The target is a DUF1090 family protein from the Telluria group.

Target sequence: MMQMKTLAVLACFMASGTTQASSATPKDVQAFIRNANACEHFAGEFDGSLSEKRQREIERSVVKHCQAAQKQLEQLSAKYKNDPRVSEIIRAQTNDSVTSFR

Starting nanobody, numbered sequentially along the chain: QVQLVESGGGLVQAGGSLRLSCAASGSISNILAMGWYRQAPGKQRELVAAINRAGKTYYADSVKGRFTISRDNAKNTVYLQMNSLKPGDTAVYYCNLYQIAGGSLEGYWGQGTQVTVSS

Predicted starting complex, target first:
């Protein structure tokens, strides 16, 4: 009986997580949000007192995530321009580290 | 092509104060940190104070409680307020900026401003 409740929880997680969250926020927008958040996180971790090794690690992560987020932002803004709900999600999840990255 | 222009150095008596400024211009992209280094004759350059994109600050132990770094992001300018100056603070002070441009981390240095603290 206790094992069946555990299996039911796992089944609910698999069914509910992909359907409801995916319908509310498209998967391509979710990927953008992950990159935008990582871009901001690593840009804010940089410190000139850090070792050279750590500075290069942060450099690589900032470049990777901020470039990806900028490209996604351009593509997704065009794709969802006529969907006010998804466009608002994109706008709300865009940060200065993404938009200022060149 | 980033240019850093320091100002505010000079001669001051021990116990006095100075405020250094550093303005960045040129191809500004994603600034990660700005800060101040100093180099006295016969010594290696040392990091004095820094402030990063998140607003996190660093101070060398020798200046904690006496120096304060701040920034004006709209002007891409960093300031170093130096209080309770000692003769041991005599050095050339260099502004430094780190940014990512063109996919790589780049560091830029100003020409330096002399600070002389007389006893």
């Amino acid at each position: 009986m206790m094992q069946m409740k555990t299996l039911a929880v796992l089944a609910c997680f698999m069914a509910s997580g992909t359907t409801q969250a995916s319908s509310a926020t498209p998967k391509d927008v979710q990927a953008f949000i992950r990159n935008a958040n990582a871009c901001e996180h690593f840009a804010g971790e940089f410190d000139g007192s850090l070792s050279e090794k750590r500075q290069r690690e942060i450099e690589r992560s900032v470049v990777k995530h901020c470039q990806a987020a900028q490209k996604q932002l351009e593509q997704l803004s065009a794709k969802y321009k006529n969907d006010p709900r998804v466009s608002e999600i994109i706008r709300a999840q865009t940060n200065d580290s993404v938009t200022s990255f060149r | 092509q980033v240019q850093l222009v320091e100002s505010g150095g000079g001669l001051v008596q021990a116990g006095g104060s100075l405020r250094l400024s550093c303005a960045a211009s040129g191809s500004i992209s994603n600034i990660l940190a700005m800060g101040w280094y100093r180099q006295a004759p016969g010594k290696q350059r040392e990091l004095v104070a820094a402030i990063n994109r998140a607003g996190k600050t660093y101070y060398a132990d020798s200046v904690k409680g006496r120096f304060t770094i701040s920034r004006d992001n709209a002007k891409n300018t960093v300031y170093l307020q130096m209080n309770s100056l000692k003769p041991g603070d005599t050095a050339v002070y260099y502004c430094n900026l780190y940014q990512i441009a063109g996919g790589s981390l780049e560091g830029y240095w100003g020409q330096g401003t002399q600070v002389t603290v007389s006893s």

Every structure and every effect on binding here is a computer prediction, not a measurement.

## Step 1: position 29

Q: Is the S29→Y variant predicted to gain or lose affinity for the target?

A: Neither; predicted affinity is about the same. In the nanobody's CDR1, S29 rests against target R102 and hydrogen-bonds to its backbone. Tyrosine keeps the contact but drops the bond, perhaps making up for it with its broad ring. The starting design remains the parent, the best design so far.

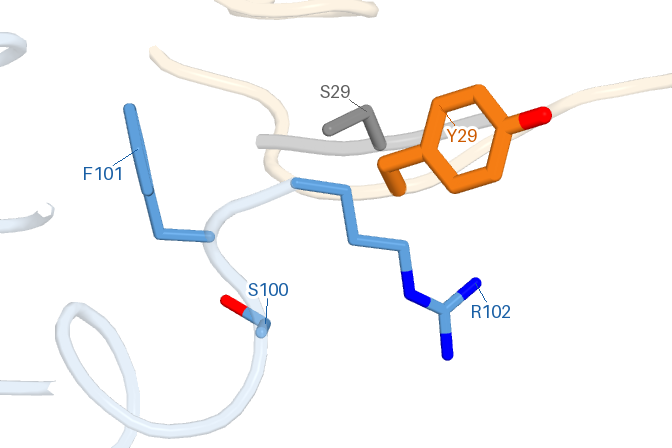
S29→Y near target S100, F101 and R102, with the old side chain gray, the new one orange and target residues blue. Each close-up shows one of several predicted models, with close polar atoms joined by dashes; some don't hold up in repeat predictions, and the text doesn't count them.

## Step 2: position 105

Q: Would L105→N be a predicted gain or loss for binding?

A: A large loss. L105 in CDR3 lies against target F46 and E59, and its backbone hydrogen-bonds to E59. With asparagine, the nanobody can no longer be placed reliably. A polar amide is probably a poor substitute for leucine beside the F46 ring, and L105 stays.

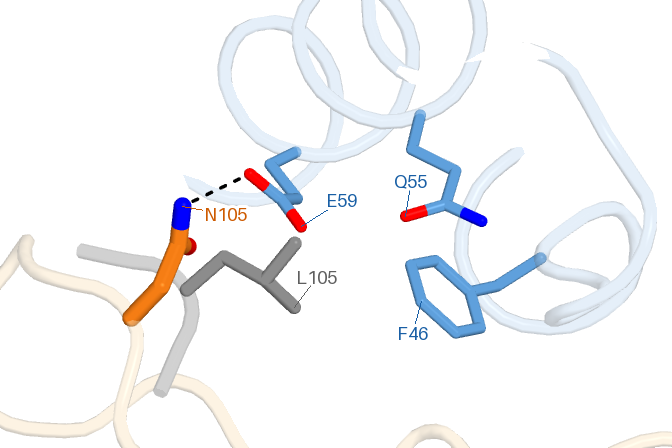
L105→N with target F46, Q55 and E59.

## Step 3: position 102

Q: Is modelled complex formation favoured or disfavoured by G102→D?

A: Neither, to any clear degree. G102 in CDR3 only grazes target R102, whereas aspartate forms a backbone-to-backbone hydrogen bond with it. Binder R53 also gains a salt bridge to target D96. The added contacts bring no evident benefit, so the parent is unchanged.

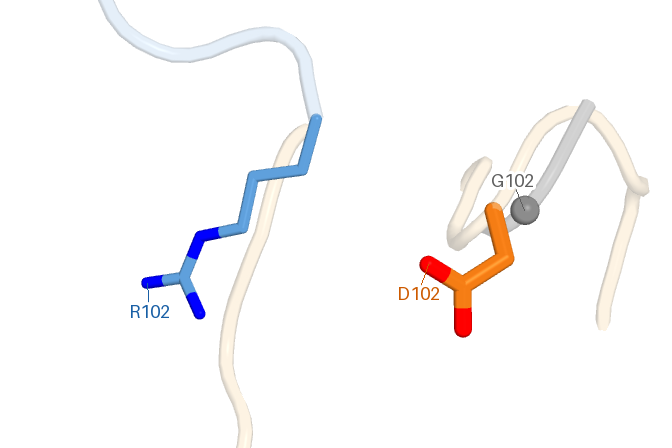
G102→D beside target R102.

## Step 4: positions 29 and 54

Q: Does the S29→Y + A54→K variant gain or lose predicted affinity?

A: It gains, and becomes the parent. Y29 again gives up the hydrogen bond to target R102, while K54 in CDR2 sits against target G44 as alanine did. Binder A33 now meets target D47 and binder R53 meets G44, though binder N52 loses its bond to the target F46 backbone. Since S29→Y alone was neutral, the lysine probably matters, by itself or together with the tyrosine.

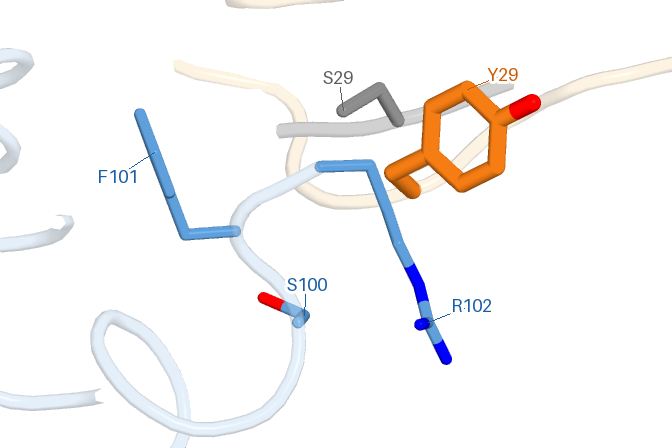
S29→Y, one of the paired edits, near target S100, F101 and R102.

## Step 5: position 54

Q: Is K54→I expected to be a gain or a loss for binding?

A: A loss. Isoleucine still touches target G44, and binder N52 even recovers its bond to the target F46 backbone, so the contacts do not explain the result. A flexible, positive side chain may suit this spot, near acidic target E40, better than a branched hydrophobic one. K54 stays.

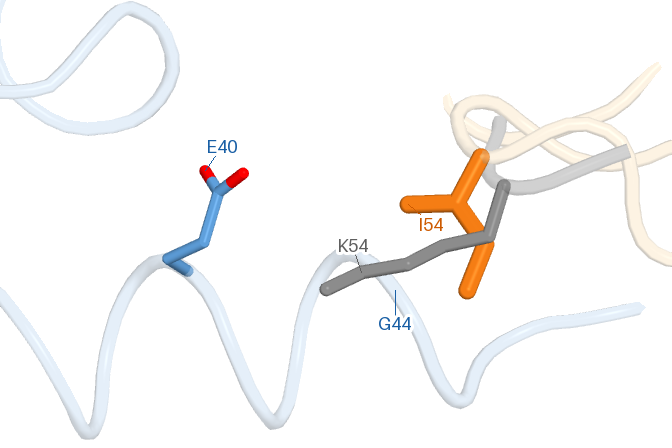
K54→I with target E40 and G44.

## Step 6: position 32

Q: Does L32→F favour or disfavour the modelled complex?

A: It disfavours it. L32 in CDR1 nestles against target A43 and F46. Phenylalanine keeps both and also reaches target V62, but its rigid ring may be too bulky to settle in as leucine does. The parent keeps L32.

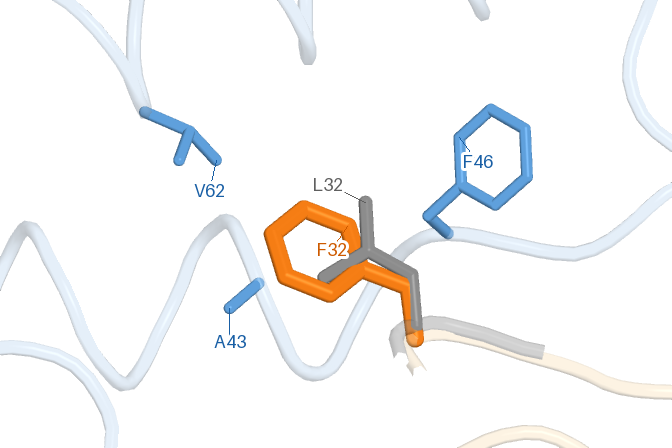
L32→F among target A43, F46 and V62.

## Step 7: position 33

Q: Does predicted affinity rise or fall in the A33→S variant?

A: It rises, and S33 is carried forward. This CDR1 position touches target F46 and D47 both before and after the edit. Nearby, binder L47 picks up target G48 and binder A50 picks up D47. Serine stays small while adding a hydroxyl, which may help this polar stretch of target loop sit closer.

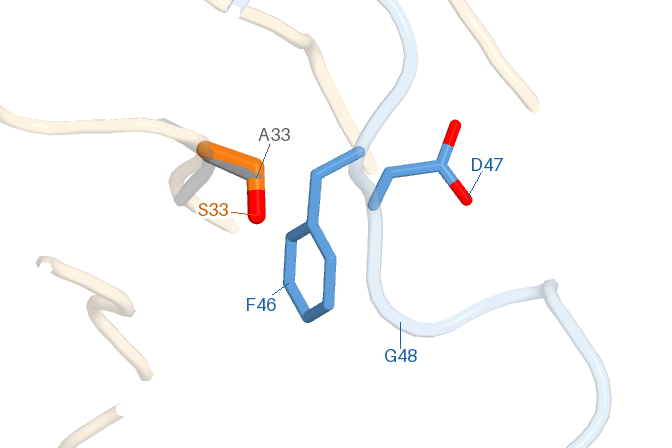
A33→S beside target F46, D47 and G48.

## Step 8: positions 54 and 101

Q: Would K54→R + A101→D be a computed gain or loss for binding?

A: Neither one. R54 keeps the contact with target G44 and adds a hydrogen bond to the target H41 backbone. In CDR3, D101 only brushes target R102, just as alanine did, and binder L47 loses target G48. Both edits may be tolerated, or their effects may cancel. Neither is kept.

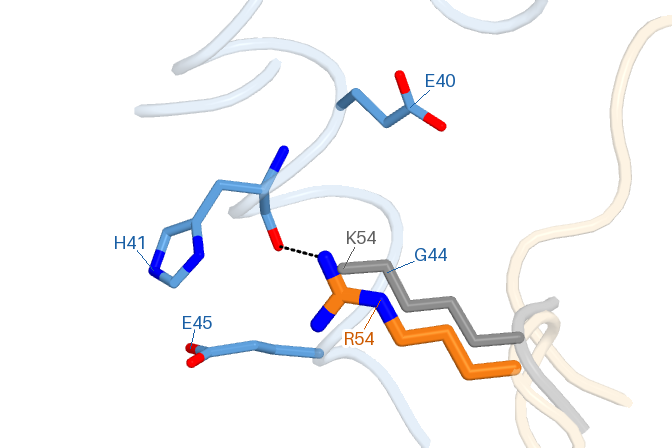
K54→R, one of the paired edits, with target E40, H41, G44 and E45.

## Step 9: positions 33 and 52

Q: Is complex formation predicted to be favoured or disfavoured by S33→N + N52→S?

A: Strongly disfavoured. In the parent, S33 touches target F46 and D47, and N52 in CDR2 hydrogen-bonds to the target G44 backbone. The variant has no dependable binding arrangement. Asparagine may crowd position 33, or serine may be too short to bond from 52; the pair cannot tell us which. Both edits are dropped.

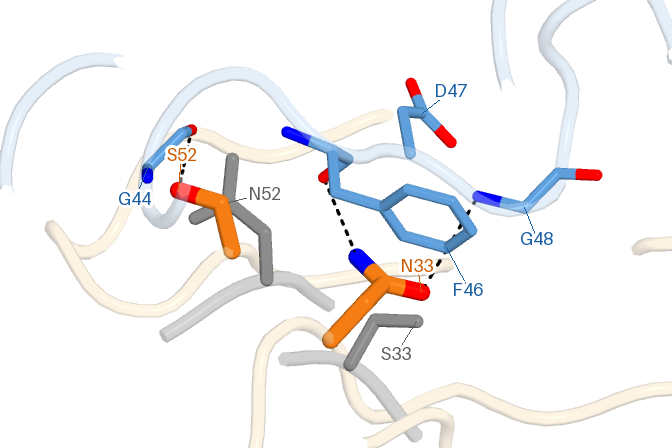
S33→N + N52→S near target G44, F46, D47 and G48.

## Step 10: positions 33 and 52

Q: Is the S33→V + N52→T variant expected to gain or lose affinity?

A: It is expected to lose a great deal, and its position on the target becomes uncertain. Both new side chains branch next to the backbone. Valine may be awkward against target F46 and D47, and threonine may fall short of target G44. Neither edit can be singled out, and the parent stands.

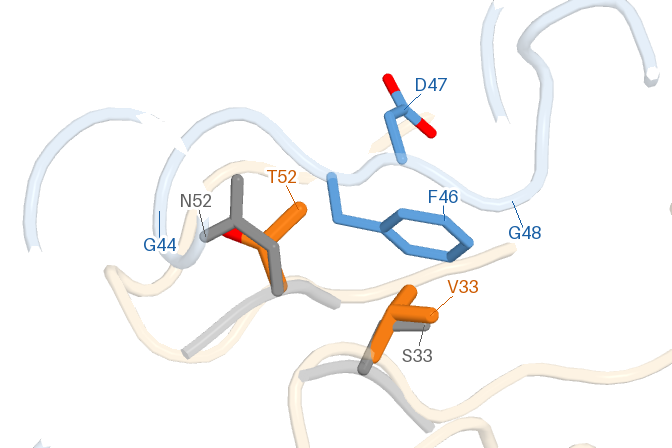
S33→V + N52→T near target G44, F46, D47 and G48.

## Step 11: position 33

Q: Would S33→K be a gain or a loss for modelled binding?

A: A large loss, with no well-defined complex. Lysine might seem a natural partner for target D47, but there is probably no room for it where serine meets F46 and D47. With N52 unchanged, this step shows that an edit at 33 is enough to upset the predicted interface. S33 stays.

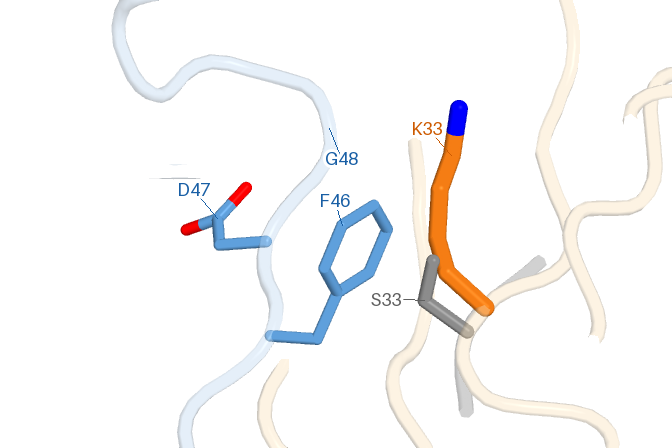
S33→K beside target F46, D47 and G48.

## Step 12: position 32

Q: Is the predicted complex favoured or disfavoured by L32→I?

A: Strongly disfavoured. Isoleucine touches the same target residues, A43 and F46, and binder N30 gains a hydrogen bond to target S100, so the contacts give no clear reason. Taken with the phenylalanine result, this suggests that leucine's shape matters and hydrophobicity alone is not enough. L32 is retained.

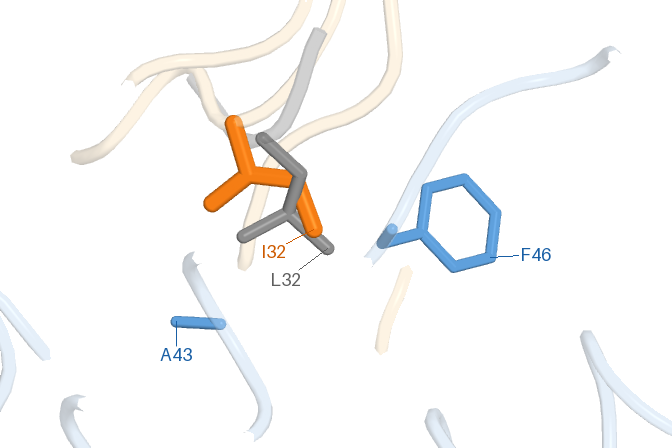
L32→I against target A43 and F46.

## Step 13: position 102

Q: Does the G102→V variant gain or lose computed affinity?

A: It loses heavily. In this parent, G102 has a backbone-to-backbone hydrogen bond with target R102. Valine preserves it, though binder A50 loses target D47. Aspartate was tolerated in an earlier parent, so the trouble may be valine's branched, hydrophobic side chain, and not simply the loss of glycine. G102 stays.

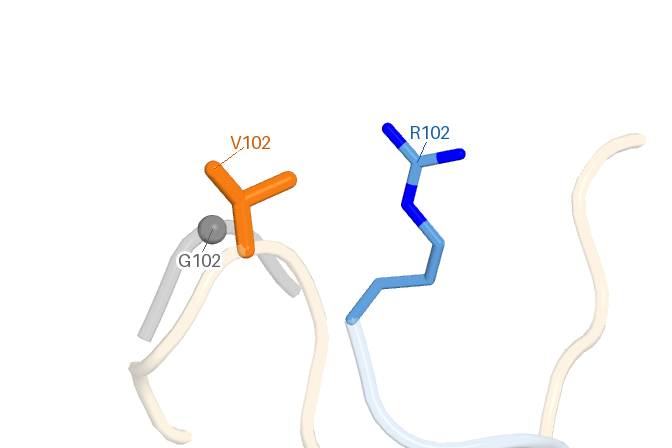
G102→V beside target R102.

## Step 14: position 30

Q: Is N30→L predicted to be a gain or a loss for binding?

A: A large gain, giving a new parent. N30 in CDR1 only skims target S97 and S100. Leucine settles against both, reaches target A43 and F101, and forms a backbone-to-backbone hydrogen bond with S100, while binder R53 leaves target G44. Leucine appears to fill a partly hydrophobic hollow that asparagine left largely unused.

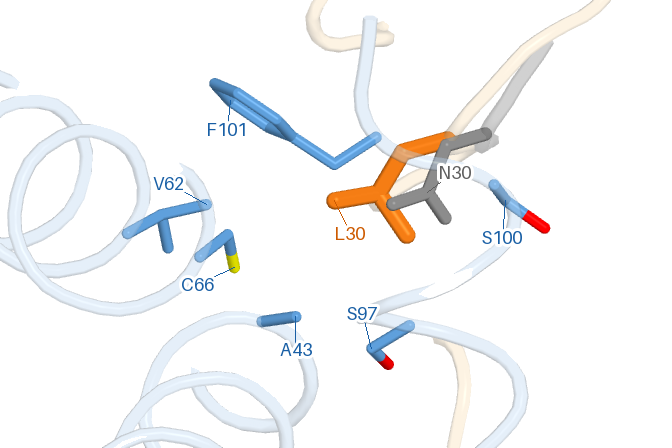
N30→L among target A43, V62, C66, S97, S100 and F101.

## Step 15: position 30

Q: Is modelled complex formation favoured or disfavoured by L30→S?

A: Strongly disfavoured. Serine touches and hydrogen-bonds to target S100 but gives up A43, S97 and F101. Binder R53 returns to target G44, and binder G103 loses its backbone bond with target R102. A small polar group apparently cannot replace leucine's nonpolar bulk, so L30 is kept.

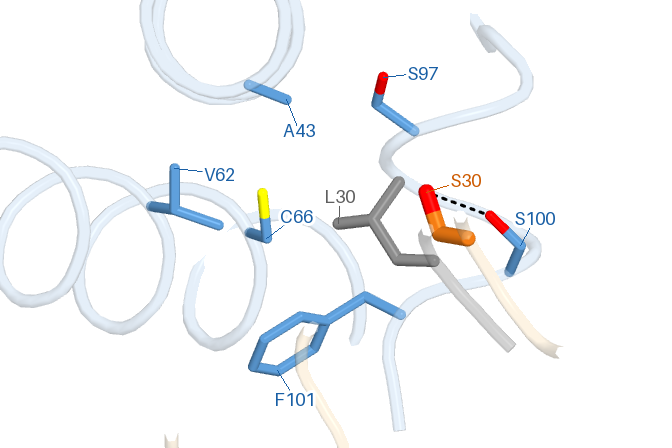
L30→S among target A43, V62, C66, S97, S100 and F101.

## Step 16: position 56

Q: Does the K56→R variant gain or lose predicted affinity?

A: Neither; it is about level with the parent. K56 in CDR2 formed a salt bridge with target D47 in the starting design but has no lasting contact in this parent. Arginine only grazes target E45, which likely explains why the swap matters so little. K56 stays.

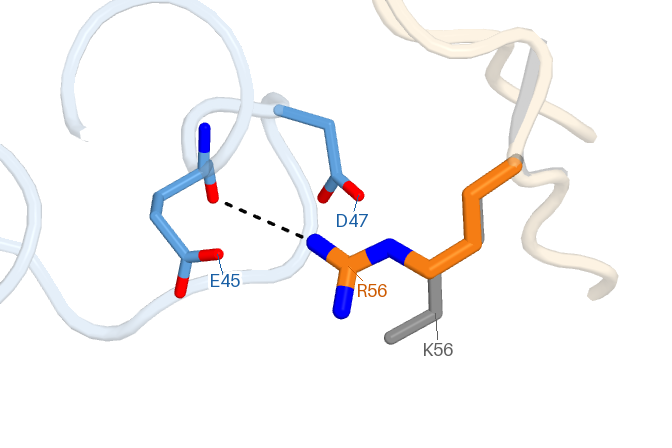
K56→R near target E45 and D47.

## The best design and what the target wants

The best design carries S29→Y + N30→L + A33→S + A54→K. It is predicted to bind far better than the start, with a confidently modelled interface.

Final sequence: QVQLVESGGGLVQAGGSLRLSCAASGSIYLILSMGWYRQAPGKQRELVAAINRKGKTYYADSVKGRFTISRDNAKNTVYLQMNSLKPGDTAVYYCNLYQIAGGSLEGYWGQGTQVTVSS

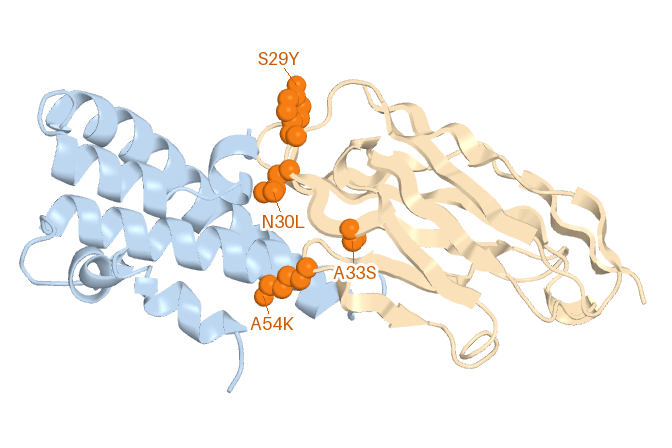
The final complex, with the target pale blue, the binder pale orange and side chains that differ from the start as orange spheres.

The predictions favour hydrophobic side chains of the right shape around the target's two interface phenylalanines. Binder L32, Y98 and L105 surround target F46, while binder L30 and I100 meet target F101. Leucine is preferred at 30, 32 and 105. Avoid small polar residues at 30, asparagine at 105, and isoleucine or phenylalanine at 32.

Against target F46 and D47, binder position 33 appears to need a small side chain, with serine the best tried. Position 54, beside target G44, does better with lysine than isoleucine and may accept arginine. N52 is worth keeping for its bond to the target G44 backbone, although it was never edited alone. Binder R53, never edited, supplies a salt bridge to target D96 and a hydrogen bond to S97.

Binder G102 and G103 hold target R102 through backbone bonds, and valine at 102 is disfavoured. Positions 29 and 56 tolerate the swaps tried. Throughout, the predictions favour a close fit over extra contacts: several variants add a hydrogen bond and still do no better.